The target is a DUF3781 domain-containing protein from Leuconostoc: MTHELLKVIQSRVCYTDSVYQRVNKKLSRDMSPAQIEALVQRVLNNELTSILCQGKNYYIEDKIEDVVLTINRNNYRLITINKLQRTTK

The starting binder is a nanobody: QVQLVESGGGLVQPGGSLRLSCAASGSVSSLLRVGWYRQAPGEQRESVASMNALGRTEYADSVKGRFTISRDNAKNTVALQMNSLKPEDTAVYYCHAAKIVDDDVEHYWGQGTQVTVSS

In silico complex, binder last:
């Protein structure tokens, strides 16, 4: 079930040193590693979150936070975070 | 790349109904999110209804209970059933889709279909 899968991802998600800079670049933010990890946990904990499994990744969408998480489904590494809505202008 | 084509707009009296349809060039079951937006003259485009990859729906407060979004995976269409229409619903309605392409989120829009609610 989707709820159970999100709990597994929540317990196993992990981070490489390089992902924090990548996330800040993608989101145009200046978050600390702790803030980025907190964002990931909020997304995974949100009852309105949806998940799409495509290729080797999970794509977890949160409309409230306006992000999509990309997490490798084999090793649970956070690959990137993108804005859900396109940045204009 | 996804092409979206709306149909079903028109002129209707207050209290009437319309059903909008959106044909997608690709599989709608693989999309991250599908939805409908609308834009009245002089206003910003606003979200009306959307459906995520799990089929969970969200509606603007102004249309809850009157509009219903649905998806037909076999026909690759997304529909908006609009009941109890009001003059305030007059707008151009746009089909929208979000898709993962190379780990990025790409957004696709139709050209829009006019809905006019007037006596």
């Amino acid at each position: 079930m989707t709820h159970e899968l999100l709990k597994v991802i929540q317990s196993r998600v992990c981070y490489t040193d390089s992902v924090y800079q990548r996330v800040n670049k993608k989101l145009s933010r200046d978050m600390s590693p702790a803030q980025i990890e907190a964002l990931v946990q909020r997304v995974l904990n949100n009852e309105l979150t949806s998940i799409l499994c495509q290729g080797k990744n999970y794509y977890i969408e949160d409309k409230i936070e306006d992000v999509v998480l990309t997490i490798n489904r084999n090793n649970y590494r956070l690959i990137t975070i993108n804005k859900l809505q396109r940045t204009t202008k | 790349q996804v092409q979206l084509v709306e149909s079903g707009g028109g002129l209707v009296q207050p209290g009437g109904s319309l059903r909008l349809s959106c044909a997608a060039s690709g599989s709608v079951s693989s999309l991250l999110r599908v939805g409908w937006y609308r834009q009245a003259p002089g206003e910003q485009r606003e979200s009306v209804a959307s459906m995520n990859a799990l089929g969970r729906t969200e509606y603007a407060d102004s249309v809850k209970g009157r509009f219903t979004i649905s998806r037909d995976n076999a026909k690759n269409t997304v529909a908006l059933q609009m009941n109890s229409l009001k003059p305030e619903d007059t707008a151009v309605y746009y089909c929208h889709a979000a898709k993962i392409v190379d780990d990025d989120v790409e957004h696709y829009w139709g050209q829009g279909t006019q809905v006019t609610v007037s006596s």

The site is mostly β-strands and their adjoining loops. The binder's CDR1 meets the target's E61, CDR2 reaches its L48, S50 and K63, and CDR3 runs across its Y59, V68 and L84. Numbering is sequential along each chain, not an antibody scheme, and every substitution is in the binder. All structures and outcomes here are computed, and none has been confirmed by experiment.

If we make S50E/R56L, do we lose affinity? No, predicted affinity is kept. In CDR2, E50 turns a hydrogen bond with the target's K63 into a salt bridge, while L56 still rests on target L48 but gives up a hydrogen bond to the E47 backbone. The two may cancel, and neither is adopted.

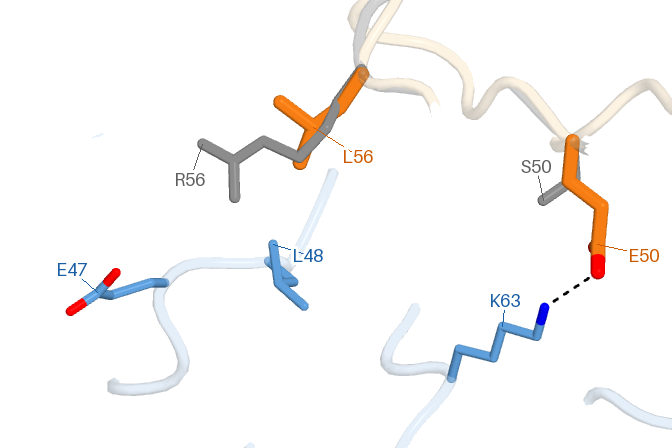
S50E/R56L beside target E47, L48 and K63, with old side chains gray, new ones orange and target residues blue. Only one of the repeated predictions is pictured each time, with dashes for its possible hydrogen bonds; the discussion ignores those that don't recur across predictions.

How would binding shift if the binder took on L32W/R56F? It would likely weaken sharply. The binder's L32 lay against target E61 and its R56 against L48, but with two aromatic rings the complex cannot be modelled reliably. Bulk is a plausible cause, at either position.

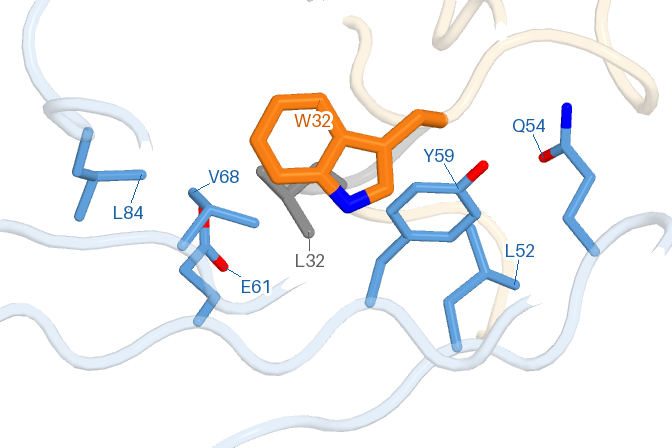
L32W near target Y59, E61 and V68.

In what direction, if any, would I100P/D104E move binding? Upward, by prediction. In CDR3, P100 keeps isoleucine's contact with target Y59 and adds L52, perhaps stiffening the loop too. D104 only grazed target N82, whereas the longer E104 forms a salt bridge with K26. The binder's L32 also shifts from target E61 onto L52 and V68. This becomes the best design so far.

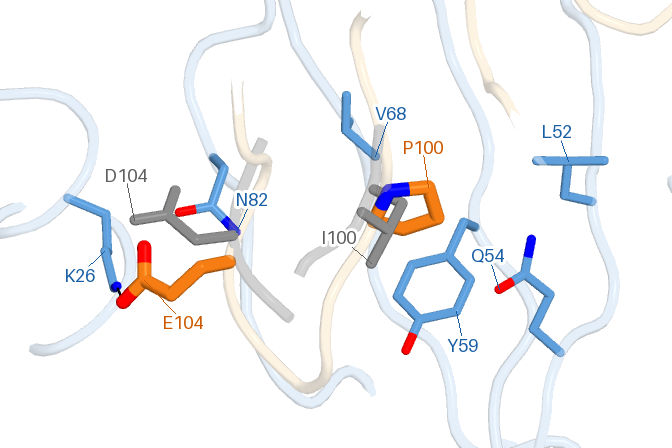
I100P/D104E with target K26, L52, Y59 and N82.

What is the expected outcome of L54E/V105I? Probably unchanged binding. E54 keeps leucine's contacts with target T2 and S50 and adds hydrogen bonds to T2 and the I51 backbone. I105 covers target V68 and N82 as valine did. The new bonds may merely repay the cost of shedding water, and we keep neither change.

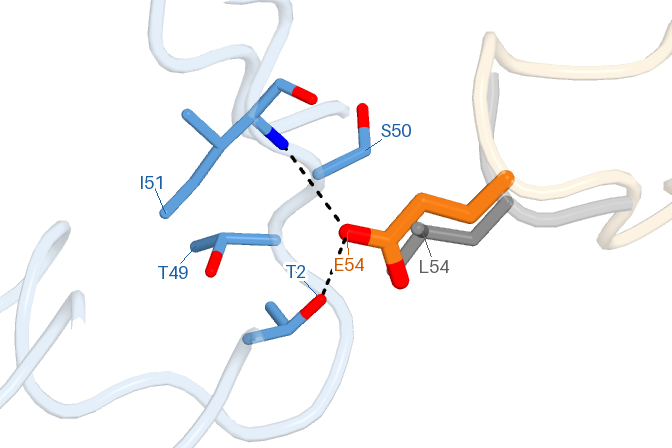
L54E with target T2, S50 and I51.

Is predicted binding lower or higher after L32F/L54I? Much lower. The binder's L32 had nestled against target L52 and V68, and its L54 against T2 and S50; now no dependable binding mode emerges. A second ring at binder position 32 hints at limited room, though L54I may contribute.

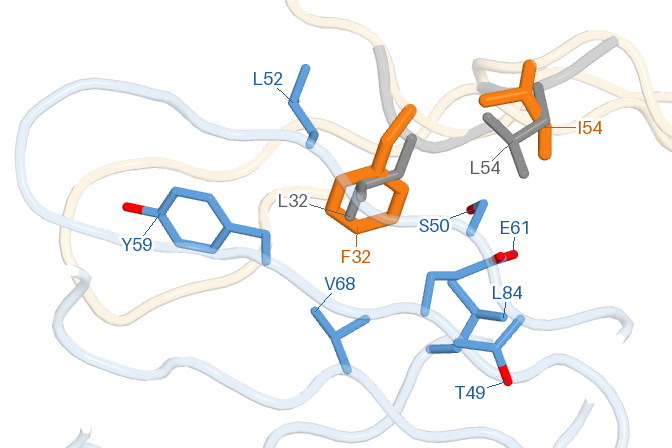
L32F/L54I among target S50, L52, Y59 and V68.

Is L32I/A98I/V105I/H107N a poorer binder than the best design so far? No, it is predicted to be a better one. I32 trades target L52 for Y59 and E61 while keeping V68. I98 packs against target L84, which alanine scarcely reached, and I105 adds L84 to its contacts. N107 loses histidine's hydrogen bond to that residue's backbone. Fuller hydrophobic packing probably outweighs the loss, though no single substitution can take the credit. All four carry forward.

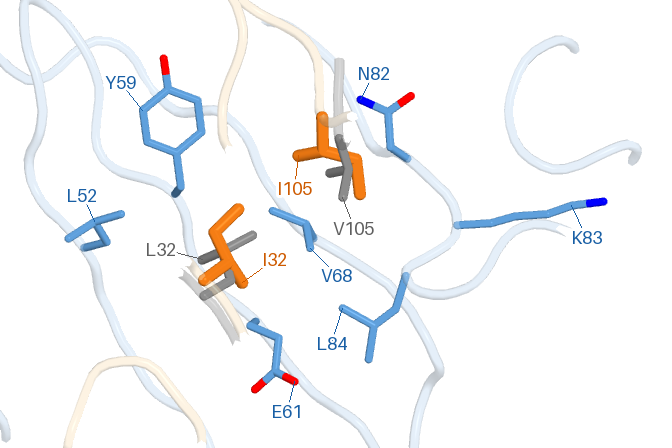
L32I/V105I against target Y59, E61, V68 and L84.

If we make I98A/P100I/E104D/N107H, do we lose affinity? Yes, predicted affinity falls steeply. These CDR3 reversions replace the side chains that engaged target L84, L52, Y59 and K26, and the model cannot settle on a placement. The retained I32 and I105 appear insufficient by themselves.

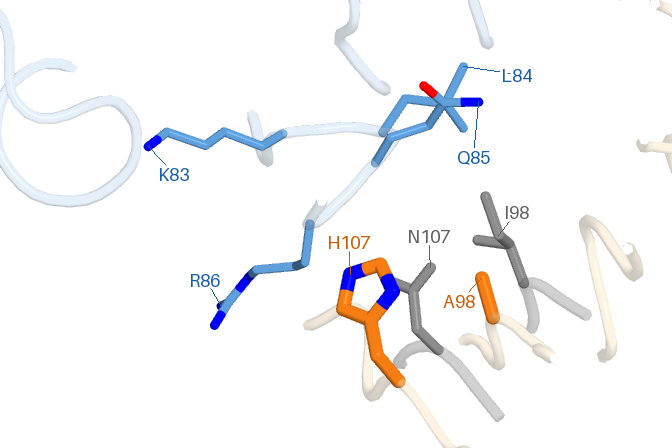
I98A/N107H near target L84, Q85 and R86.

How would binding shift with L31F/L54E? It would probably hold steady. F31 in CDR1 only brushes target L52, as leucine did, while E54 stays on target S50 and again bonds to the I51 backbone. Both positions seem peripheral, and the design stays as it is.

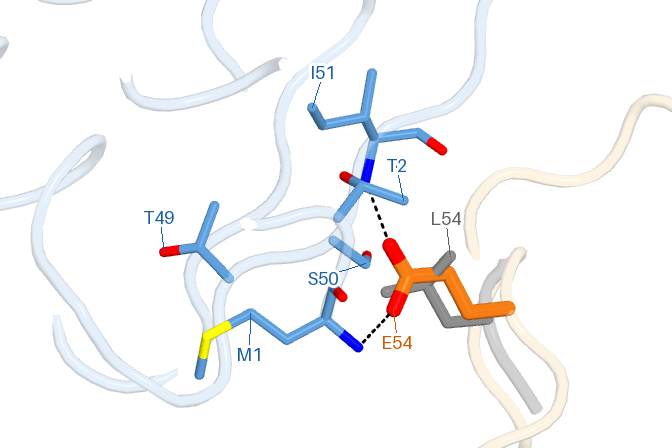
L54E beside target S50 and I51.

Which way, if any, would I32L/E104D/I105V/N107T move predicted binding? Far downward. L32 swaps target E61 for L52, V105 leaves V68 and L84 for Y59, and T107 settles against R86. D104 preserves both the salt bridge to target K26 and a hydrogen bond to N82, so altered hydrophobic packing seems the likelier cause.

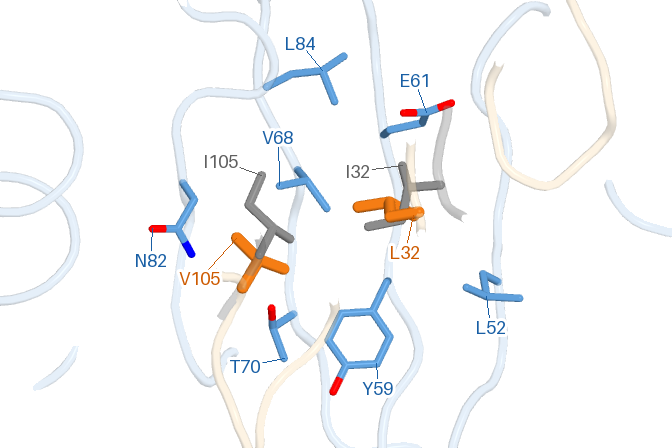
I32L/I105V among target L52, Y59, V68 and L84.

What should we expect from S29P/N52V/L54D/D103E? Probably much diminished binding. P29 stays at the fringe and V52 keeps asparagine's contact with target S50, but D54 loses its hold there. E103 retains target T70 and I79 yet drops the hydrogen bond to N57, suggesting that aspartate's shorter reach fits better. Either loss could matter.

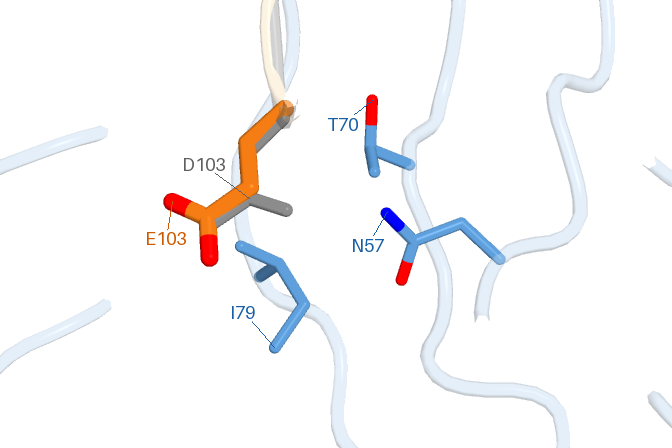
D103E with target N57, T70 and I79.

Is modelled binding lower or higher after R56K/P100A? Considerably lower. K56 hardly reaches target L48, where arginine packed, and A100 keeps Y59 but loses L52. The binder's D103 and E104 also lose hydrogen bonds to target T70 and N82, as might happen if proline had been holding CDR3 in shape.

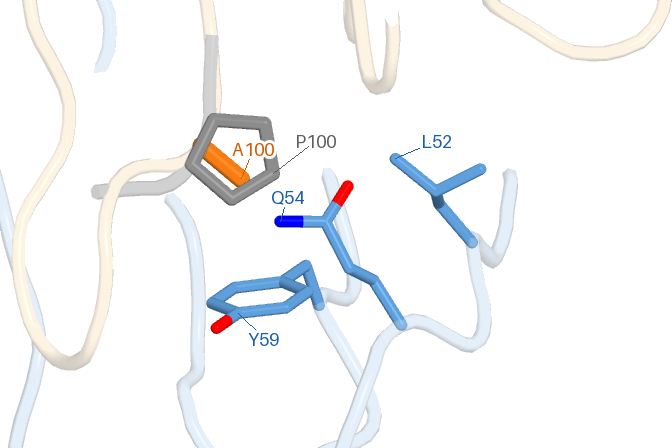
P100A beside target L52, Q54 and Y59.

Is P100I/N107D a poorer binder than the best design so far? Yes, far poorer by prediction, with no trustworthy arrangement of the complex. Proline's ring no longer sits on target L52 and Y59, and a charge replaces an asparagine that only skimmed L84, Q85 and R86. The two effects cannot be separated.

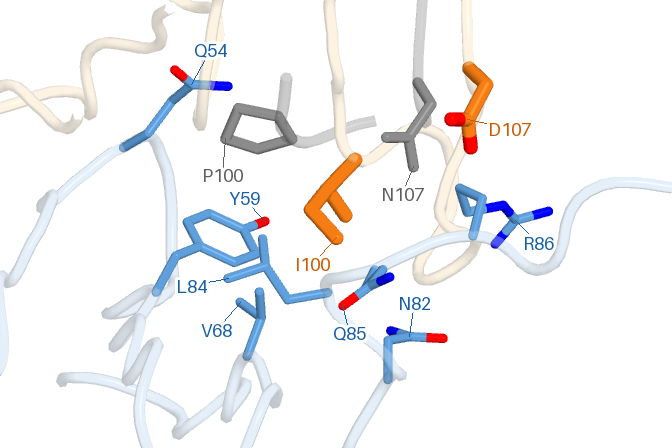
P100I/N107D with target Y59, L84, Q85 and R86.

If we make I32L/D103L, do we lose affinity? Yes, predicted affinity falls. L32 again exchanges target E61 for L52. L103 still lies against target I79, but its side chain cannot hydrogen-bond to N57, and its backbone bond moves from T70 to N82. This spot may need a polar group as well as packing.

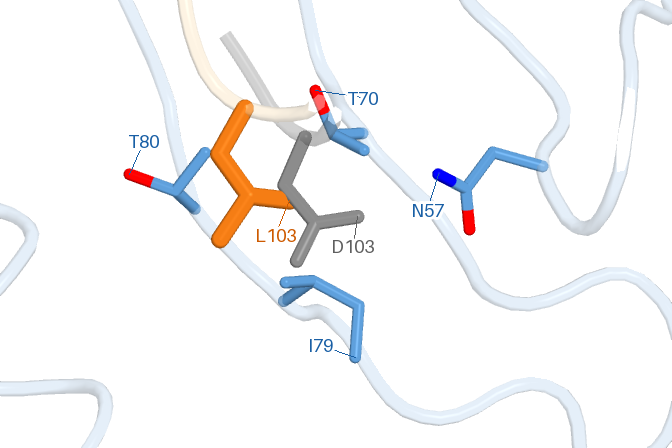
D103L near target N57, T70 and I79.

How would binding respond to R33G/L54P/D102K/N107L? It would likely weaken greatly, and the modelled placement becomes uncertain. Glycine removes a salt bridge to target E61, proline constrains CDR2 beside target S50, lysine reverses a charge near Y59, and leucine replaces a marginal polar residue. Any of these could be responsible.

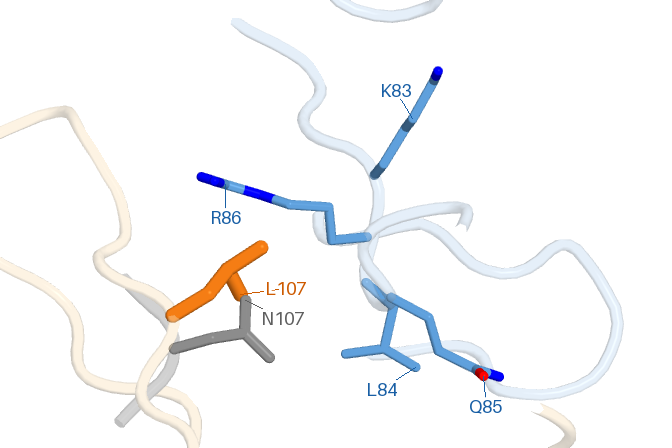
N107L near target L84, Q85 and R86.

In what direction would I32D/E104L move binding, if at all? Steeply downward, in a prediction that yields no convincing complex. Aspartate puts a negative charge where isoleucine touched target Y59, V68 and the acidic E61, while leucine cannot pair with target K26. Both look chemically mismatched.

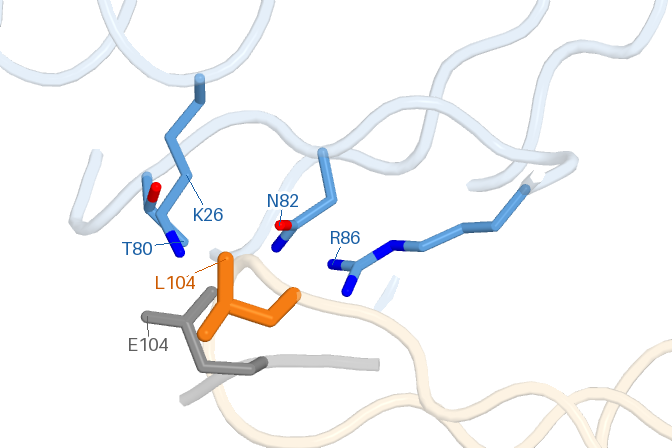
E104L, laid onto the earlier design's pose, near target K26 and N82.

What is the expected outcome of I32L/P100I? Probably far weaker binding. L32 loses target Y59, and I100 loses L52 despite a new backbone bond to Q54. The binder's D102 and D103 forfeit their backbone bonds to target Y59 and T70, again suggesting that proline organizes its neighbors.

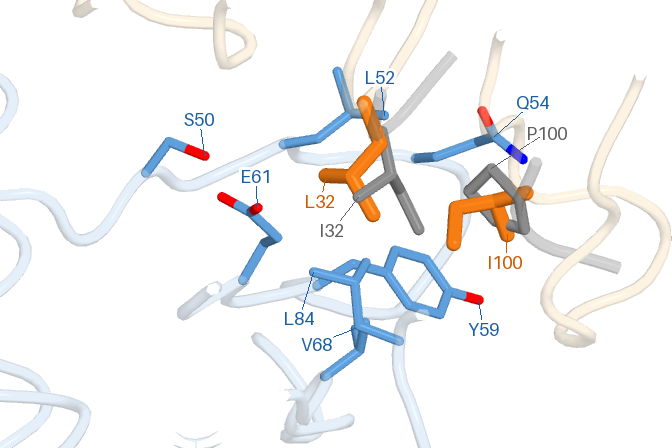
I32L/P100I among target L52, Q54, Y59 and V68.

Is predicted binding lower or higher after S30R/D102N? Neither; it is essentially the same. R30, like serine, merely grazes target L52 and Q54. N102 loses the backbone bond to target Y59 at no evident cost, so that bond may be dispensable. Neither substitution is kept.

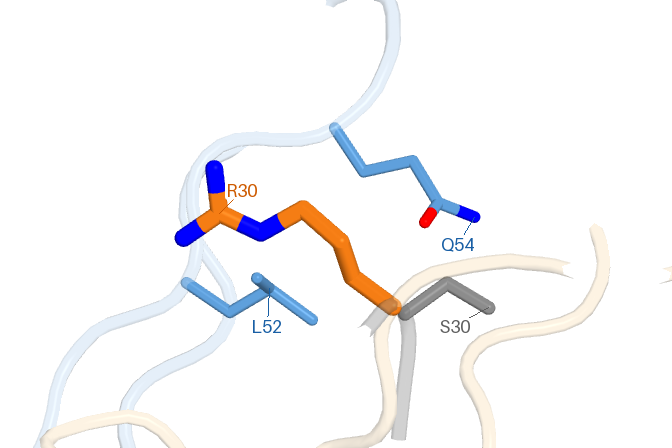
S30R beside target L52 and Q54.

The best design overall carries L32I/A98I/I100P/D104E/V105I/H107N and is predicted to bind far better than the start, with moderate confidence in its interface: QVQLVESGGGLVQPGGSLRLSCAASGSVSSLIRVGWYRQAPGEQRESVASMNALGRTEYADSVKGRFTISRDNAKNTVALQMNSLKPEDTAVYYCHAIKPVDDEIENYWGQGTQVTVSS

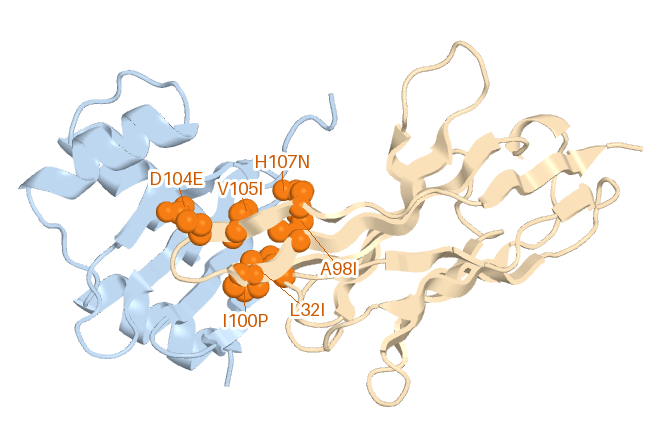
The final complex, target pale blue and binder pale orange, with side chains that differ from the start as orange spheres.

So what does this target want? The predictions favor compact hydrophobic side chains over its L52, Y59, V68 and L84: isoleucine at binder positions 32, 98 and 105, and proline at 100. Around that core they favor polar partners, with the binder's D103 bonding to target N57, an acid at 104 facing K26, R33 paired with E61, and E58 with K63.

They disfavor mutants with an aromatic ring or a charge at binder position 32, a replacement for P100 or D103, or leucine at 104, although each of these came with other substitutions. Changes tried at binder positions 30, 31 and 50, and glutamate at 54, are tolerated, but their extra bulk or polar contacts bring no predicted gain.